Target: NTP pyrophosphatase (non-canonical NTP hydrolase) from Micrococcales

Target sequence: MVESRRNSIAVGARGYGARVELSEYADRIDHISAGYSRAYDVDRTPEWVLLKLTEEVGELAQAWLTASGQGRDRGLDDQQKEQALAAEWADAIGMLLVFARRTGIDVDRAIADKWLHWESVHGAAGQAR

Starting minibinder sequence: SEAEKKRNKKLMKQAKKNLKNAYDILDDILDPKKKKKMKKVRKRIDKLQKAIDKSDGSNILKLIRANFSIFRSVLIVAFQ

The predicted pose of the binder on its target:
Amino acid sequence: MVESRRNSIAVGARGYGARVELSEYADRIDHISAGYSRAYDVDRTPEWVLLKLTEEVGELAQAWLTASGQGRDRGLDDQQKEQALAAEWADAIGMLLVFARRTGIDVDRAIADKWLHWESVHGAAGQAR
Amino acid sequence: SEAEKKRNKKLMKQAKKNLKNAYDILDDILDPKKKKKMKKVRKRIDKLQKAIDKSDGSNILKLIRANFSIFRSVLIVAFQ
Repeated sequence: MVESRRNSIAVGARGYGARVELSEYADRIDHISAGYSRAYDVDRTPEWVLLKLTEEVGELAQAWLTASGQGRDRGLDDQQKEQALAAEWADAIGMLLVFARRTGIDVDRAIADKWLHWESVHGAAGQAR
Repeated sequence: SEAEKKRNKKLMKQAKKNLKNAYDILDDILDPKKKKKMKKVRKRIDKLQKAIDKSDGSNILKLIRANFSIFRSVLIVAFQ
């Protein structure tokens, strides 16, 4: 029996495609990062991962300077600018997820505790109007 | 230890790469009203670059902290 097939019923109610939990992305990206660690002989200490995240945030900022017209012209069309921005965003998220796995953060619980409890405050207020 | 020294060397290499990225971001900023702030941030990057070049790894936490502080300043200049 395919465990994820029970979620096909929920997918049918919410649109197309399977849902992937953030913790699953964290596991898969950390596994890929472990491969990079072996290839480049890098110890993925939390400090190293934070420095990599800093690099990716800088590249994201640079991609935004280009996409928003605030930076120098790099010869990219609009689609290329969008693709570069999305790629740097994905790298930044990837490093945050690697950090969570290296330090033992439960990403689903952390987001639920910090952000999602506000849904009842802001979502309910909007609906009440 | 030998493992700690190797780890610190790789952290320092990444920290230096981050400083090159910080210079590149500053070089991309076109707004002439930001020249004074950019000059101040460039001086801080220069100082940290020299500190990294001279470091034997014993002050690695301070260098990492300074790296984050520089990026905070670069982003402020870029977007505020």

All structures and effects on binding here are a prediction model's presumably reasonable guesses, not measurements.

## Design 1

How does the starting binder respond to Q14->M + N21->R + A78->N?

Result: It underperforms in silico, so the start remains the baseline. Neither version can be placed reliably on the target, so contacts cannot explain the drop.

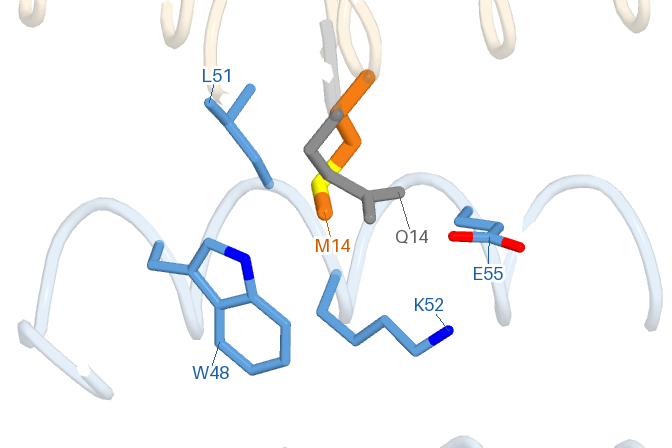
Q14->M near target W48, L51, K52 and E55, with the old side chain gray, the new orange and target residues blue. The close-ups each come from a single predicted structure, whose polar contacts are dashed; the text counts only contacts that most of the models share.

## Design 2

What does K6->L do in helix 1?

Result: The design matches the baseline in silico and is set aside. Trading this charge for a hydrophobic side chain leaves the binding mode unresolved.

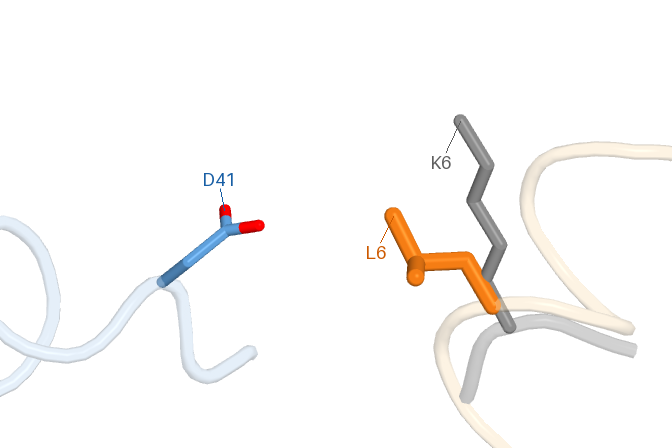
K6->L beside target D41.

## Design 3

What follows from N21->M + I64->L + F68->I + L75->M, spanning helices 1 and 3?

Result: Performance is about level in silico, and the baseline stays. A defined pose does appear: M21 lies against target G58, E59 and Q62, while L64, I68 and M75 cover target L51, T54, V57 and A61. Plausible contacts alone do not guarantee an improvement.

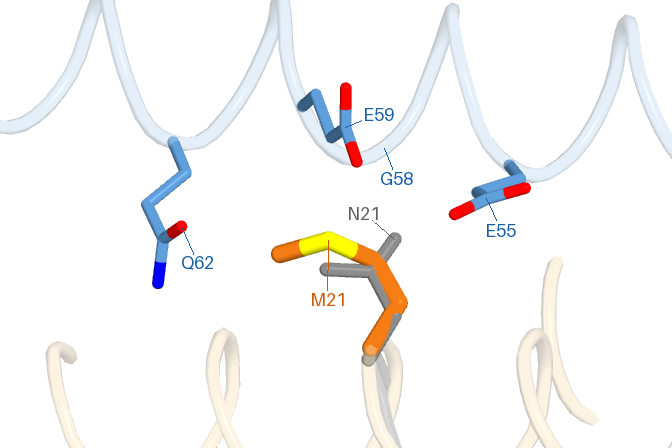
N21->M near target E55, G58, E59 and Q62.

## Design 4

How does N18->R fare in helix 1?

Result: It underperforms in silico and is dropped. With no dependable pose before or after, the cause is unclear.

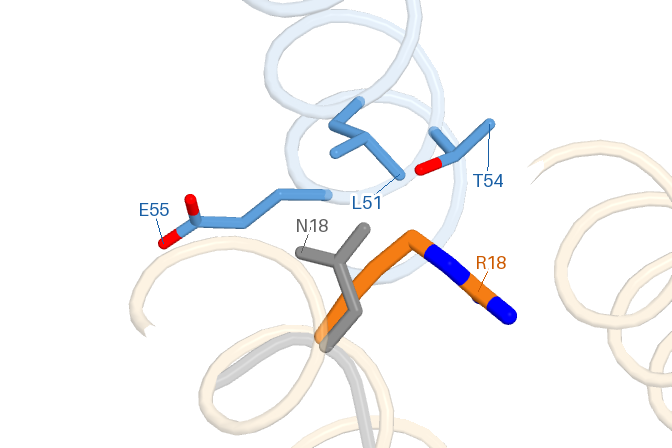
N18->R near target L51, T54 and E55.

## Design 5

What happens with K6->L + K17->W + I64->M + N67->H?

Result: This design outperforms the start in silico and becomes the baseline. The binder now takes a definite position. On helix 1, W17 rests against target E55 and hydrogen-bonds to it. On helix 3, M64 meets target E47 and L51, and H67 meets target L51 and T54. L6 has no consistent partner and changes little alone, so the other three probably matter more, though their shares are unknown.

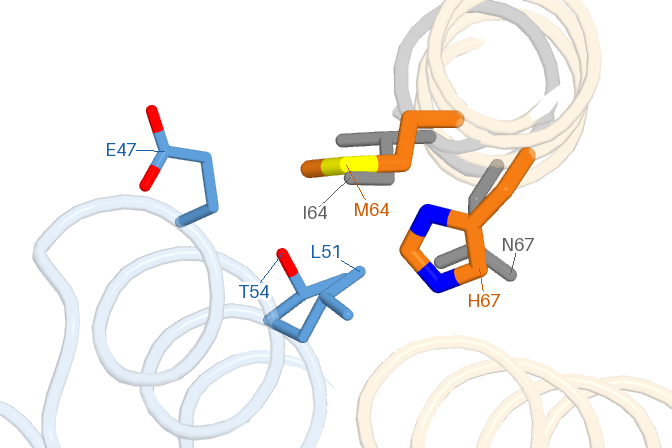
I64->M + N67->H near target E47, L51 and T54.

## Design 6

What is the effect of I25->V + D27->A + L30->F + F71->L?

Result: The design underperforms badly in silico and is discarded. In the baseline, I25 contacts target G58 and Q62, D27 grazes target R72, loop residue L30 meets target G71, and F71 covers target T54. The variant has no reliable pose. Smaller side chains at 25 and 71 may loosen the packing, but no mutation is isolated.

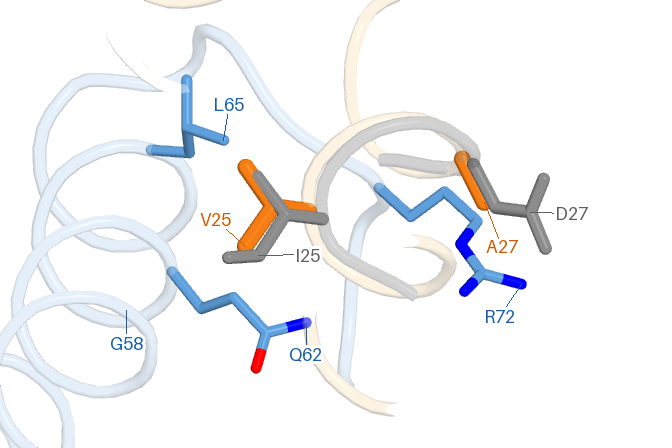
I25->V + D27->A, overlaid on the baseline pose, near target G58, Q62, L65 and R72.

## Design 7

Does K10->N, in helix 1, make a difference?

Result: Hardly any in silico, so K10 stays. Its salt bridge and backbone hydrogen bond with target D41 give way to glancing contacts with target D41, D43 and W48. New contacts may compensate: binder Q14 reaches target K52, and binder D28 forms a backbone-to-backbone hydrogen bond with target R72.

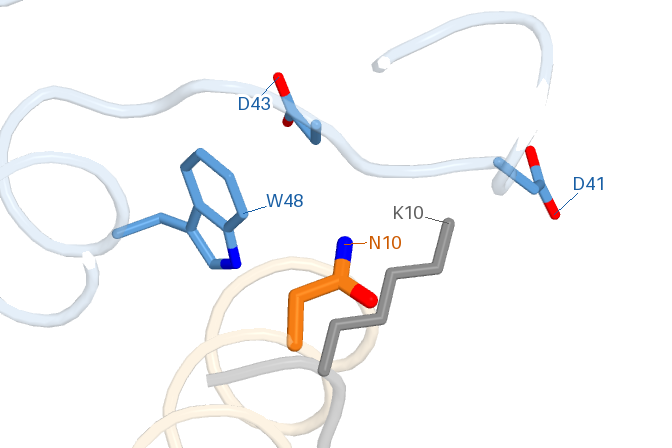
K10->N near target D41, D43 and W48.

## Design 8

What comes of N21->L in helix 1?

Result: It outperforms the baseline in silico and is carried forward. N21 only brushes target E55 and E59, whereas L21 settles against both and against G58. Glycine has no side chain, so it plausibly leaves a hollow in the target helix that leucine fills. Binder D24 also gains a hydrogen bond to target Q62 and a salt bridge with target R72.

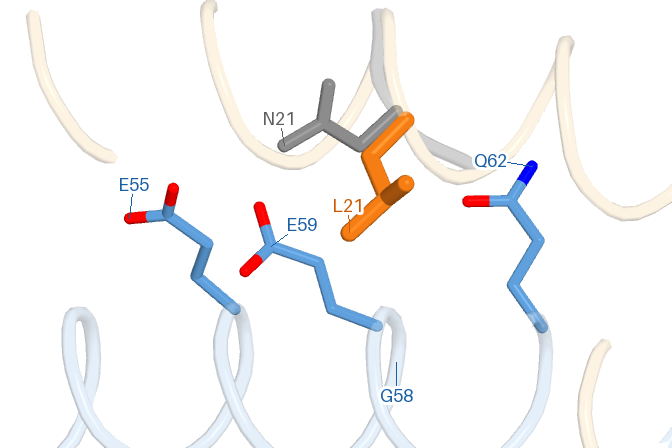
N21->L near target E55, G58, E59 and Q62.

## Design 9

How does the isomer swap L11->I fare in helix 1?

Result: Isoleucine underperforms in silico, and leucine stays. L11 spans target E47, W48 and L51, but I11 keeps only W48. Branching closer to the backbone probably fits this patch less well.

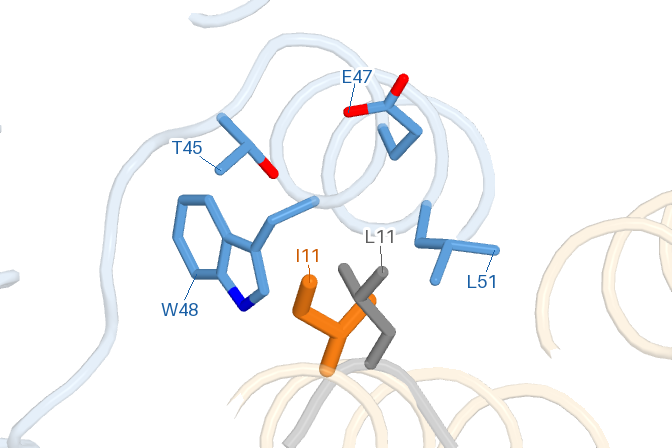
L11->I near target T45, E47, W48 and L51.

## Design 10

What does K10->N + A15->I + L30->P do?

Result: It roughly ties the baseline in silico and is not kept. I15 rests on target L51, which A15 scarcely reaches, but N10 loses the salt bridge to target D41, and the binder's loop contact shifts from target G71 to Q70. Gains and losses may cancel.

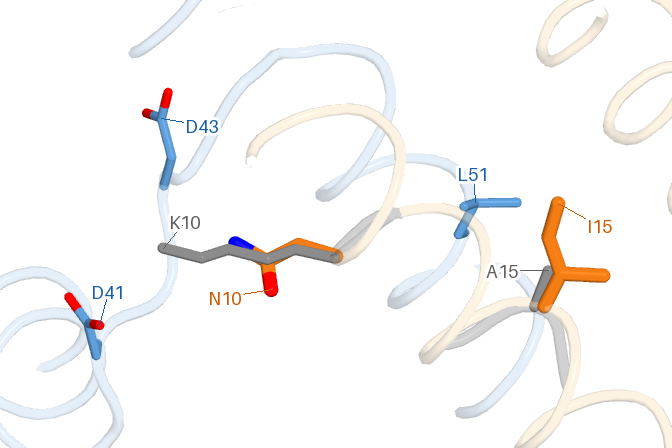
K10->N + A15->I near target D41, D43 and L51.

## Design 11

What follows from D24->Q in helix 1?

Result: The mutation underperforms in silico and is dropped. D24 hydrogen-bonds to target Q62 and forms salt bridges with target R72 and R74, while Q24 merely skims Q62. This arginine-bearing loop appears to prefer a negative partner.

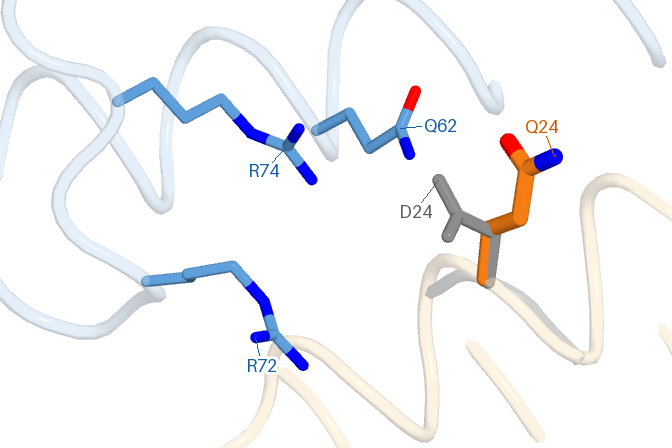
D24->Q near target Q62, R72 and R74.

## Design 12

How does L11->I + I25->D + F68->L + F71->M compare with the baseline?

Result: It underperforms by a wide margin in silico and is discarded. The original residues cover target helix positions from E47 to Q62, and the variant has no trustworthy pose. L11->I is already unfavorable alone, and burying a charge at 25 or removing two aromatic rings could add to the cost.

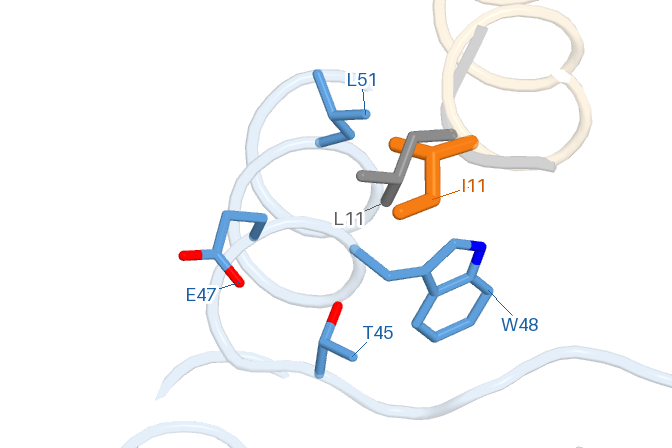
L11->I, overlaid on the baseline pose, near target T45, E47, W48 and L51.

## Design 13

What is the effect of M64->Y in helix 3?

Result: The two perform about equally in silico, so M64 stays. Tyrosine keeps the packing against target E47 and L51 and adds a hydrogen bond to the E47 backbone, while binder R7 loses target T45. Either large side chain seems acceptable.

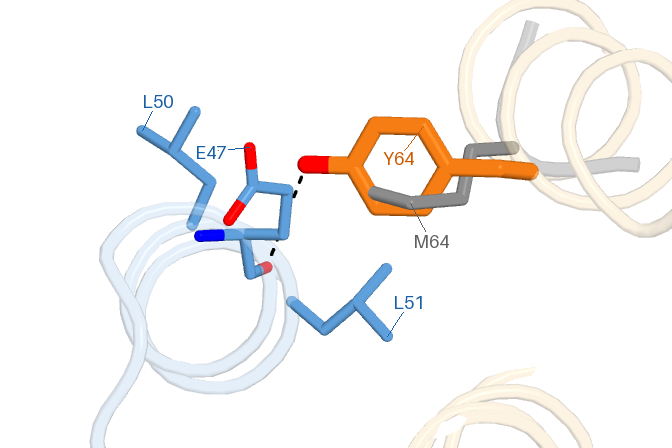
M64->Y near target E47, L50 and L51.

## Design 14

What happens with K10->N + A15->I + L61->P?

Result: The design greatly outperforms the baseline in silico and replaces it. N10 trades the salt bridge with target D41 for hydrogen bonds to the backbone of target D41 and D43, and lies against V42. I15 fills out the contact with target L51.

Binder position 61, in helix 3, has no lasting target contact before or after. Design 10 shares the first two mutations without a gain, so adding P61, keeping L30 or both appear to matter. Proline might adjust the binder's fold, but the contacts do not settle this.

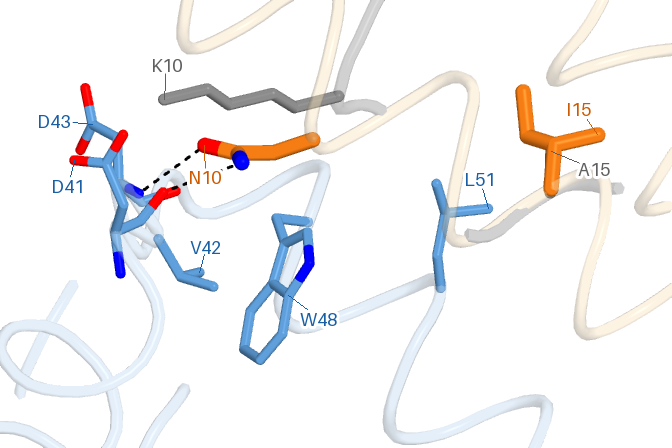
K10->N + A15->I near target D41, V42, D43, W48 and L51.

## Design 15

What comes of L11->F + M64->S + F68->W?

Result: It underperforms heavily in silico and is dropped. F11 keeps leucine's partners, and W68 adds contacts with target L50 and T54, including a hydrogen bond. However, S64 loses target E47 and nearly loses L51, while binder R7 and N10 give up contacts with target V42, D43 and T45. Serine may leave a gap, or the larger rings may displace the helices.

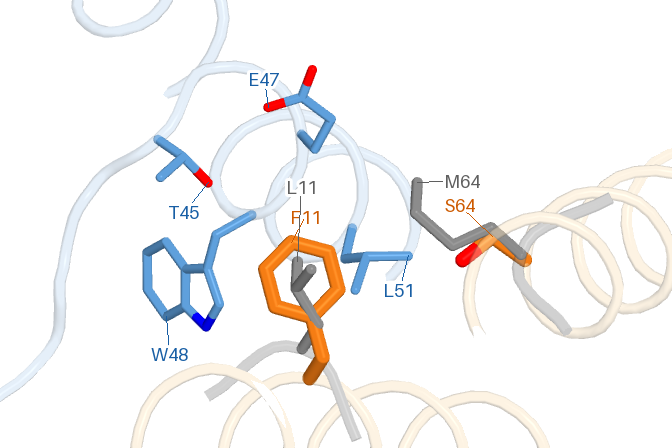
L11->F + M64->S near target T45, E47, W48 and L51.

## Design 16

How does L21->Y + L30->I + F71->L fare?

Result: In silico it underperforms severely, and the baseline stands. The original residues contact target T54, E55, G58, E59 and G71, but the variant cannot be placed with confidence. Tyrosine may be too bulky over G58, although either other mutation could be responsible.

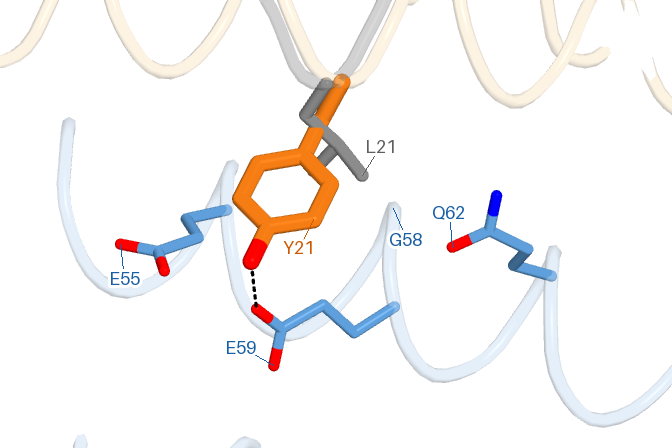
L21->Y near target E55, G58, E59 and Q62.

## Design 17

What does Q14->P do in helix 1?

Result: Proline underperforms in silico and is not kept. It still touches target L51 but loses glutamine's contact with K52 and hydrogen bond to E55. Binder R7 also lets go of target D43 and T45, though binder N10 and L30 gain some packing. Lacking a backbone NH, proline probably distorts the helix.

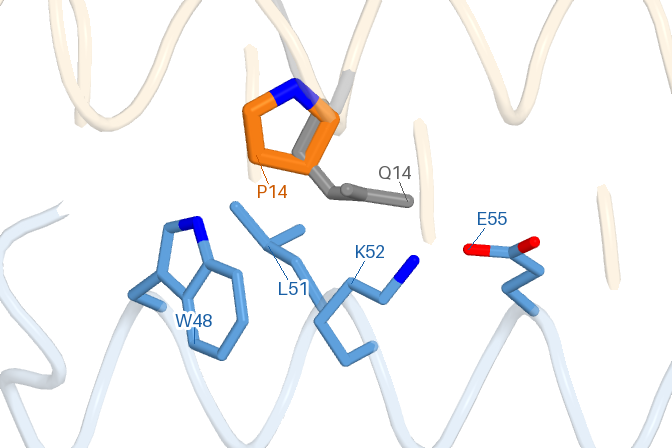
Q14->P near target W48, L51, K52 and E55.

## Design 18

What follows from D27->L + D28->N + F71->M?

Result: The design underperforms sharply in silico and is discarded. L27 loses the backbone hydrogen bond to target R72. N28 bonds to the R72 backbone but lacks aspartate's salt bridges with target R72 and R74 and its hydrogen bond to Q62. M71 still meets target T54, and binder L30 and A78 gain packing, so lost charge pairing is a likely but unisolated cause.

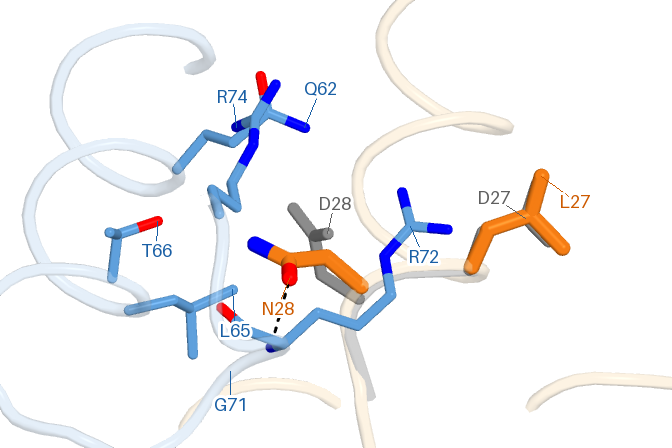
D27->L + D28->N near target Q62, G71, R72 and R74.

## What this target wants

Design 14 is the best overall and far outperforms the start in silico, with a confidently predicted interface. It carries K6->L + K10->N + A15->I + K17->W + N21->L + L61->P + I64->M + N67->H.

Final sequence: SEAEKLRNKNLMKQIKWNLKLAYDILDDILDPKKKKKMKKVRKRIDKLQKAIDKSDGSNIPKLMRAHFSIFRSVLIVAFQ

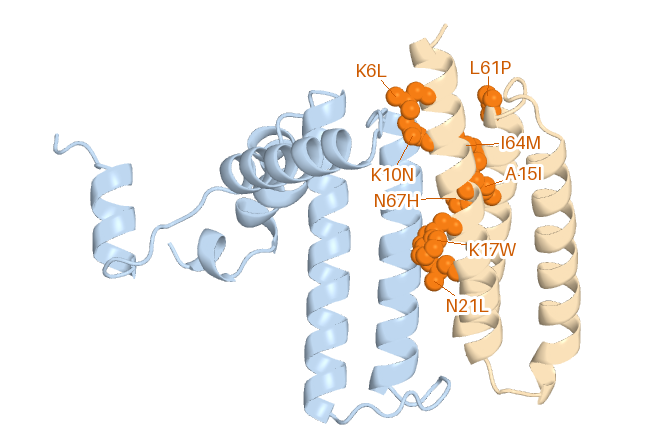
The final complex, with the target pale blue, the binder pale orange and side chains that differ from the start as orange spheres.

The predictions favor closely fitted, largely hydrophobic packing along the target helix. Binder L11, I15, M64, H67 and F68 surround target L51, F71 covers target T54, L21 and I25 lie over target G58, and F79 meets target A61, W64 and L65. Single mutations support leucine at 11 and 21, while 64 accepts methionine or tyrosine.

Around this core, they favor matched polar groups. Binder N10 bonds to the backbone of target D41 and D43, R7 pairs with target D43, Q14 and W17 bond to target E55, and acidic D24 and D28 face target Q62, R72 and R74. N10 and I15 accompany a gain only alongside P61 and L30, so the four are best kept together.

The predictions disfavor isoleucine at 11, proline at 14 and glutamine in place of the acid at 24. Replacing I25, D28 or F71, or introducing Y21 or S64, also looks risky, though that evidence comes only from combined mutations.